The target is a putative pre-16S rRNA nuclease from the Parcubacteria group. Its binding site combines a helical surface, the edge of a strand and neighboring loops.

Target sequence: MRYLGIDYGRRRIGVAYSDEEGRIAFPDRVIAAGRDEAAIKEIVRLVSGAGAKEIVIGLPLGLDGKETEESGRVRAFARSLGQAAQLPVHLENEILTSRMATHVGVAKEMRDAASAAFILQSYLDKENRS

Starting design, a 78-residue minibinder: MRELLRVFEEALRRPDRAGVASLPADPNDPEERKYLVLPAEDGTLVPFVKNPDGEIEAEPLTREEIERIIEALRRALQ

Predicted structure:
Amino acid sequence: MRYLGIDYGRRRIGVAYSDEEGRIAFPDRVIAAGRDEAAIKEIVRLVSGAGAKEIVIGLPLGLDGKETEESGRVRAFARSLGQAAQLPVHLENEILTSRMATHVGVAKEMRDAASAAFILQSYLDKENRS
Amino acid sequence: MRELLRVFEEALRRPDRAGVASLPADPNDPEERKYLVLPAEDGTLVPFVKNPDGEIEAEPLTREEIERIIEALRRALQ
């Protein structure tokens, strides 16, 4: 079963996908965030094109493990995305201590896609341990 | 270790197809590190490591350094 992974951000959205078996996450691309409606439309297109059956989106949490204002925006986005895609959208908790190291020579798009891949892999690891 | 070896080998052979590998930090710790190698614009390969606390680190490596890591991993697996 193929999954699509999402790292929702205000300016850019990182995208990752899994292999057919849902075991390994791969970074894919970055899309412009802009308005949520436009971003959702693009994600639905990507989901359909990849044949993904489920979506995973990172849920940012504070250092105490509690939701923040950003968590609320992500939940609203995930709800709208699930309705538009007609697919399950899973939330993967992400502690906000994560900051992708800035490295000269690795494009911002690759770093954002890598973040989405890490989020997706965290979900897949839990799912495959059952 | 085998998954980590595959990530480094695949990155060296096909950098556009690298996937994430997950490894337990040790047998007594259920938390895992996640590894991903991405190509930089200058052709070097950049390992990214997501630590259990969520911090992501990067250490750019030359092709020769990656090859030495692969060799060390192969020895550890024997």

The binder lays its four strands across the target's F118, with polar Q121, S122 and D125 to one side and hydrophobic V106 and M110 to the other. All structures and outcomes here come from computation rather than experiment. Each variant is built on the current lead, initially the starting design, and every substitution is in the binder.

## Variant 1: E41R/K50F

Consider E41R/K50F, which is predicted to worsen binding greatly. In the lead, loop residue E41 forms a backbone hydrogen bond with the target's G105, and K50, on strand 3, rests against F118. The variant yields no reliable complex, so neither substitution can be singled out.

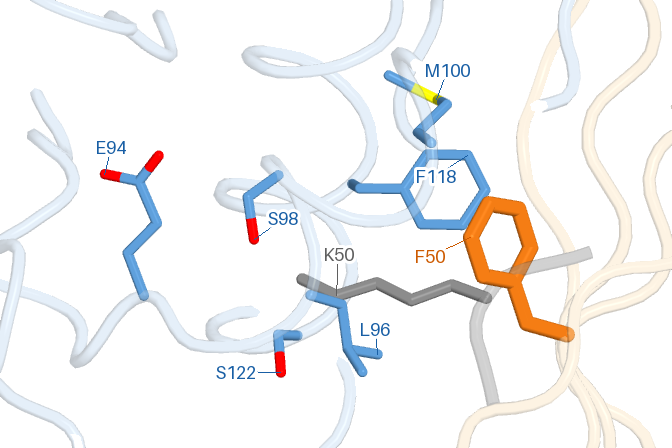
K50F near the target's M100, F118 and S122, with the old side chain gray, the new one orange and target residues blue. Each close-up shows one of several predicted models, with close polar atoms joined by dashes; the text goes by what most predictions agree on, which may be fewer bonds.

## Variant 2: A18T/K34Q

With A18T/K34Q, predicted affinity rises. On strand 2, K34 gives up a salt bridge to the target's D125, while glutamine hydrogen-bonds to S122 and the backbone of F118. Loop position 18 only grazes the target's F26 and P27 either way, so glutamine is the likelier cause, though it is not tested alone. Both carry forward.

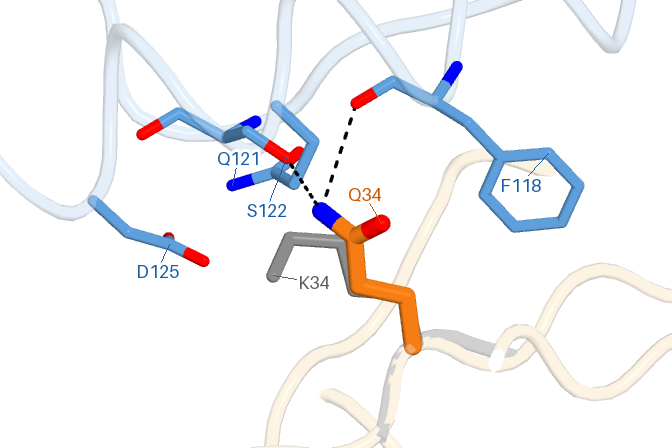
K34Q beside the target's F118, Q121, S122 and D125.

## Variant 3: K50R

K50R likely makes the binder neither tighter nor looser than the current lead. Arginine keeps the contact with the target's F118 and adds a hydrogen bond to S122, which may be worth little when water competes for the same groups. The lead stays.

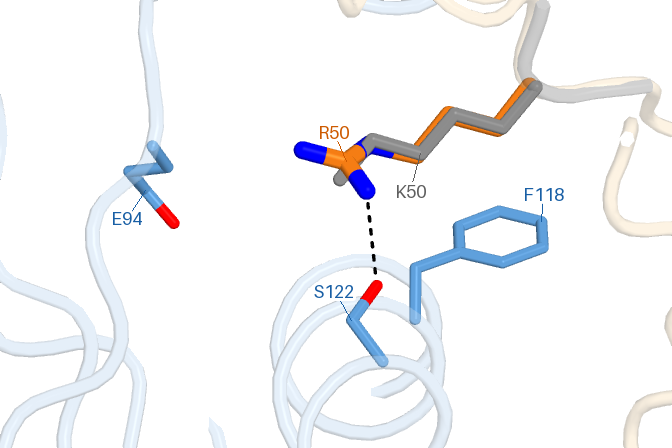
K50R with the target's E94, F118 and S122.

## Variant 4: Q34D/E55Y

Consider Q34D/E55Y, which sharply worsens modelled binding and leaves no dependable pose. E55, on strand 4, only brushes the target's T97 in the lead, so suspicion falls on position 34. Aspartate is shorter than glutamine, and its side chain cannot donate a hydrogen bond to the target's F118 backbone.

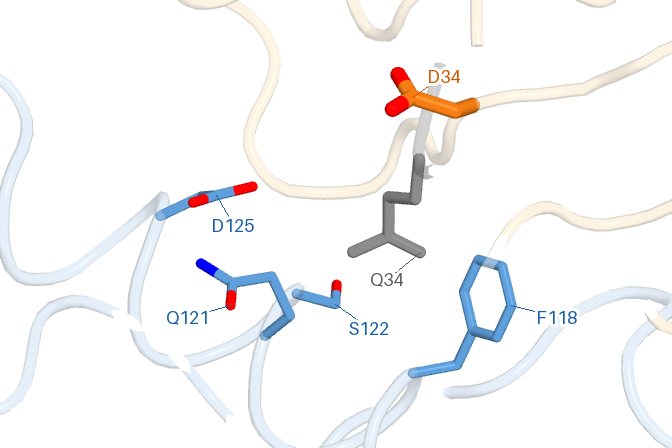
Q34D among the target's F118, Q121, S122 and D125.

## Variant 5: E32R/L38R/E41P

With E32R/L38R/E41P, computed affinity falls steeply, and the binder cannot be placed with confidence. On the lead's strand 2, E32 sits near the target's D125, and L38 lies against V106 and M110. A charge on that hydrophobic patch could be costly, as could a proline disturbing the backbone bond to the target's G105.

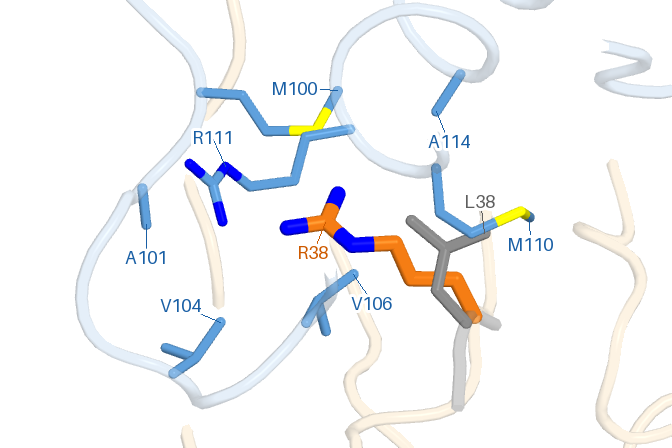
L38R, laid onto the earlier design's pose, near the target's V106, M110 and R111.

## Variant 6: D16G/E32R/E57T

D16G/E32R/E57T is expected to make a tighter binder. Arginine at 32 turns a like-charge encounter with the target's D125 into a salt bridge, a plausible though unisolated source of the gain. G16, in a loop, skims the target's M110, and position 57 on strand 4 has no lasting contact. The binder's Q34 loses its bond to the F118 backbone, but all three substitutions carry forward.

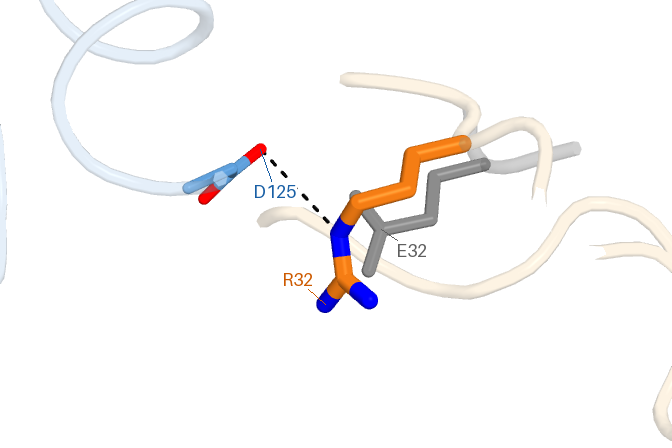
E32R beside the target's D125.

## Variant 7: Y35S/E55D

Consider Y35S/E55D, which is predicted to weaken binding. Before and after, position 35 on strand 2 only grazes the target's F118, and position 55 its T97, so contacts do not explain the loss. Both new residues favor strands less, which might unsettle the sheet.

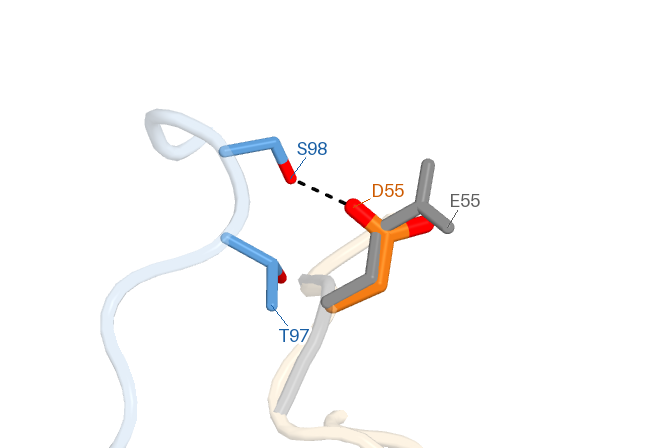
E55D near the target's T97 and S98.

## Variant 8: T18M/S22T/I56Y

After T18M/S22T/I56Y, predicted affinity plunges, and no trustworthy complex emerges. In the lead, T18 is peripheral, S22 on strand 1 hydrogen-bonds to the target's D125, and I56 on strand 4 nestles against M100 and F118. Tyrosine may be too bulky there, although the other substitutions could contribute.

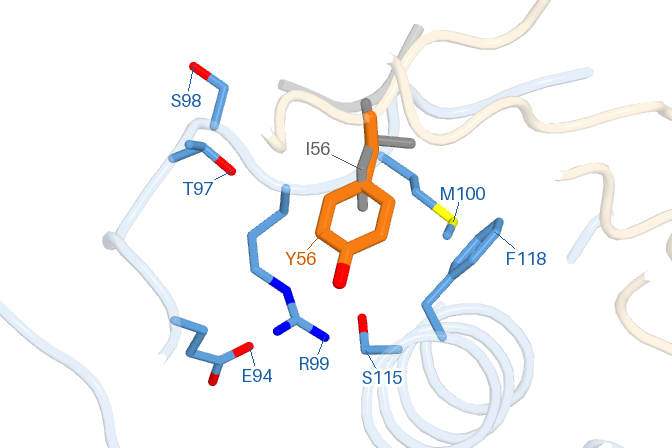
I56Y with the target's M100, S115 and F118.

## Variant 9: V7L

V7L likely makes the binder tighter, and it joins the lead. Neither valine nor leucine at this position in helix 1 contacts the target steadily, so the interface offers no explanation. Better packing within the binder is one possibility.

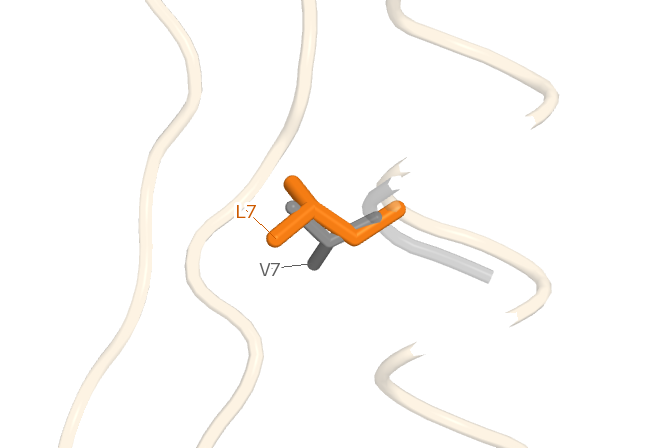
V7L, with no target residue close enough to draw.

## Variant 10: L36Y/E41S/E55M

Consider L36Y/E41S/E55M, which greatly worsens computed binding and leaves the pose uncertain. The lead's L36, on strand 2, fits among the target's P27, A114 and F118, where a large ring with a polar tip may lack room. Position 55 has no steady contact to lose, but replacing E41, whose backbone bonds to the target's G105, could also matter.

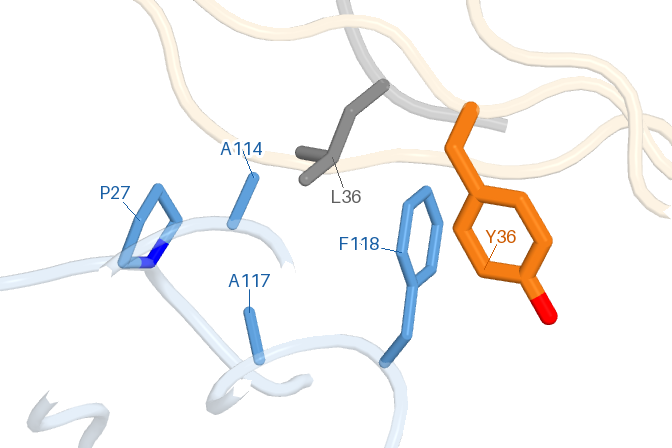
L36Y, laid onto the earlier design's pose, among the target's P27, A114, A117 and F118.

## Variant 11: L36A

With L36A alone, modelled affinity falls sharply. Alanine still touches the target's F118 but no longer reaches P27 or A114, and the binder's V46 and A58 lose contact with the target's V104. In this lead, the smaller side chain seems to leave a gap that nothing fills.

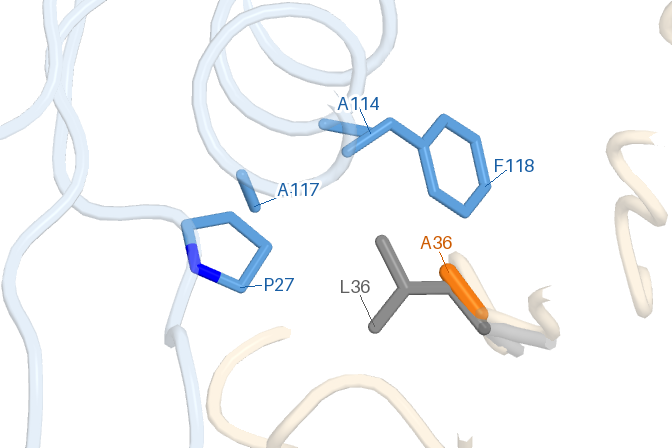
L36A facing the target's P27, A114, A117 and F118.

## Variant 12: L36A/P47L/K50R/A72R

L36A/P47L/K50R/A72R is predicted to make a tighter binder, and all four carry forward. A36 and R50 touch the target's F118, while positions 47 (strand 3) and 72 (helix 2) have no steady contact.

Their neighbors shift: L38 trades the target's V106 for P27, A40 and V46 gain M110, and S22 and Q34 stop leaning on Q121. This repacking may compensate for the small alanine. Since L36A alone was harmful and K50R was neutral in an earlier lead, the gain appears to depend on the accompanying substitutions.

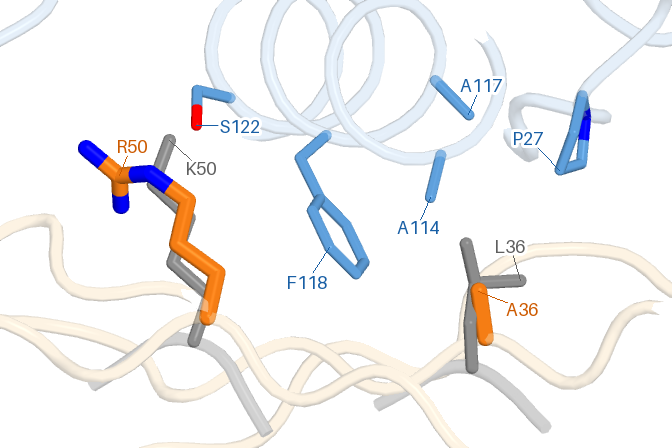
L36A and K50R with the target's P27, A114, F118 and S122.

## Variant 13: Y35R/L38F/E59L

Consider Y35R/L38F/E59L, which is expected to damage binding severely and gives no credible pose. The lead's L38 now rests on the target's P27, where phenylalanine may crowd the fit. Y35 hardly meets the target and E59, on strand 4, has no steady contact, though either substitution could affect the fold.

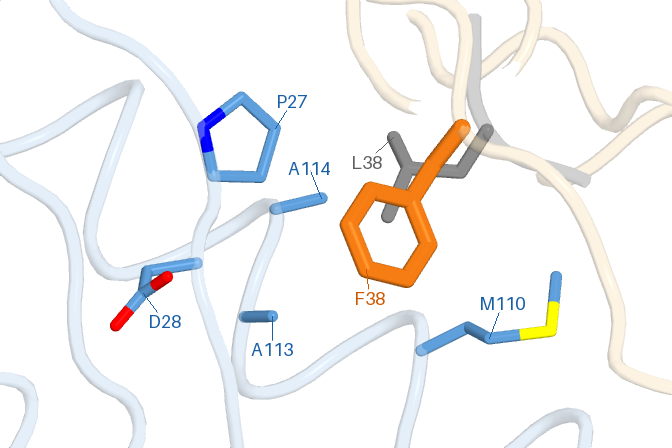
L38F near the target's P27, M110 and A114.

## Variant 14: R17I/T18Y/E55L

With R17I/T18Y/E55L, predicted affinity drops steeply. Yet loop residue I17 now presses on the target's F26 and P27, L55 settles against R99, and the binder's G54 gains a backbone hydrogen bond to T97. Position 18 remains marginal. These added contacts do not explain the loss.

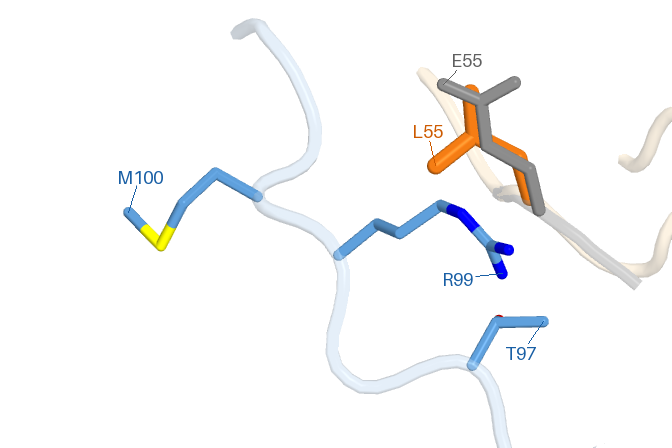
E55L beside the target's T97, R99 and M100.

## Variant 15: D29S

D29S is computed to tighten binding and is kept. This loop position has no stable target contact with either side chain, so any benefit is presumably indirect, perhaps through loop shape or the removal of a negative charge.

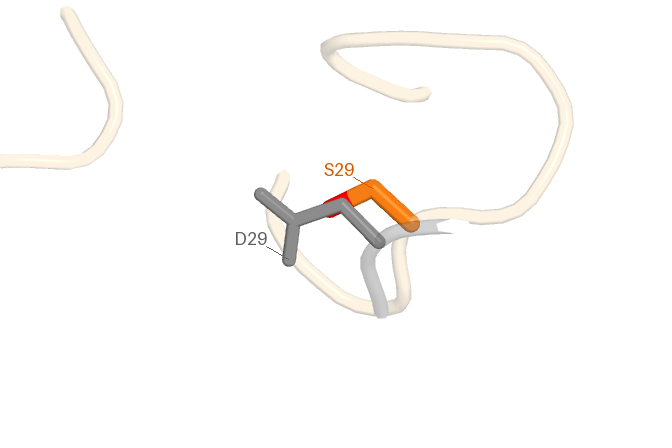
D29S, with no target residue near enough to show.

## Variant 16: A36G/P39V/F48L/V49I

Consider A36G/P39V/F48L/V49I, which greatly weakens predicted binding and leaves no reliable complex. The lead's F48, on strand 3, spans the target's V106, M110, R111, A114 and F118, a surface leucine may cover poorly. Glycine at 36 also removes a side chain touching F118 and may loosen the strand. P39 and V49 make only glancing contact, but no cause is isolated.

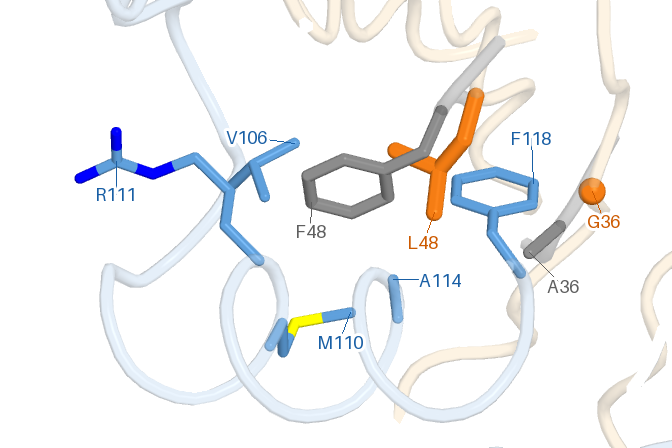
F48L and A36G with the target's V106, M110, R111, A114 and F118.

## Variant 17: Q34L/A40R/E55M

With Q34L/A40R/E55M, modelled affinity holds steady. L34 lies against the target's F118 and Q121 but lacks glutamine's hydrogen bonds, R40 on strand 2 keeps the contact with M110, and M55 reaches A101. The binder's A58 gains a backbone hydrogen bond to the target's H103, while L38 loses M110. Gains and losses may cancel, and the lead stays.

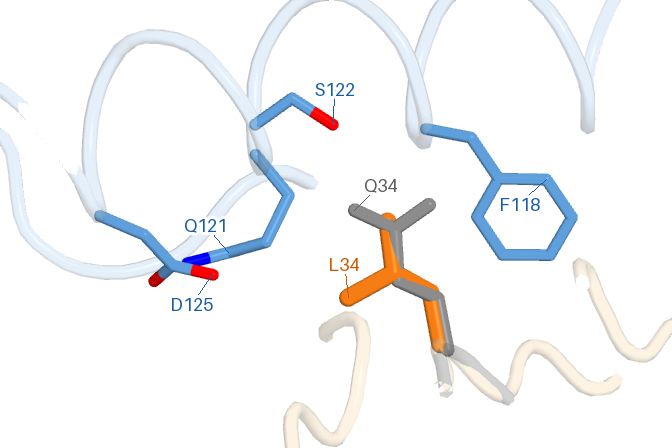
Q34L beside the target's F118, Q121, S122 and D125.

## What this target wants

The best design is variant 15, predicted to bind far better than the start. It carries V7L/D16G/A18T/D29S/E32R/K34Q/L36A/P47L/K50R/E57T/A72R.

Final sequence: MRELLRLFEEALRRPGRTGVASLPADPNSPERRQYAVLPAEDGTLVLFVRNPDGEITAEPLTREEIERIIERLRRALQ

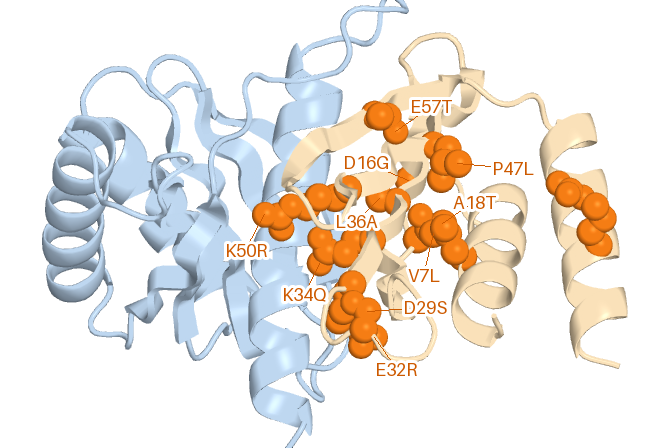
The final complex, with the target pale blue, the binder pale orange and side chains that differ from the start as orange spheres.

The predictions favor a hydrophobic sheet face over the target's F118, M110 and V106. The binder's V20, A36, F48 and I56 gather around F118, while L38, A40, V46 and A58 cover the adjoining patch. V20 also pairs backbone to backbone with the target's A25.

At the polar edge, the favored design meets the target's D125 with a positive R32 and a hydrogen-bonding S22, and meets S122 with Q34 and R50. There is some latitude: lysine does about as well at 50, and leucine is tolerated at 34 in one combination.

The predictions disfavor variants with aspartate at 34, arginine or phenylalanine at 38, tyrosine at 36 or 56, leucine at 48, or a replacement for E41, although each was tried only alongside other substitutions. They favor keeping an aromatic ring at 48 with aliphatic side chains around it, and shrinking position 36 to alanine only when its neighbors can repack.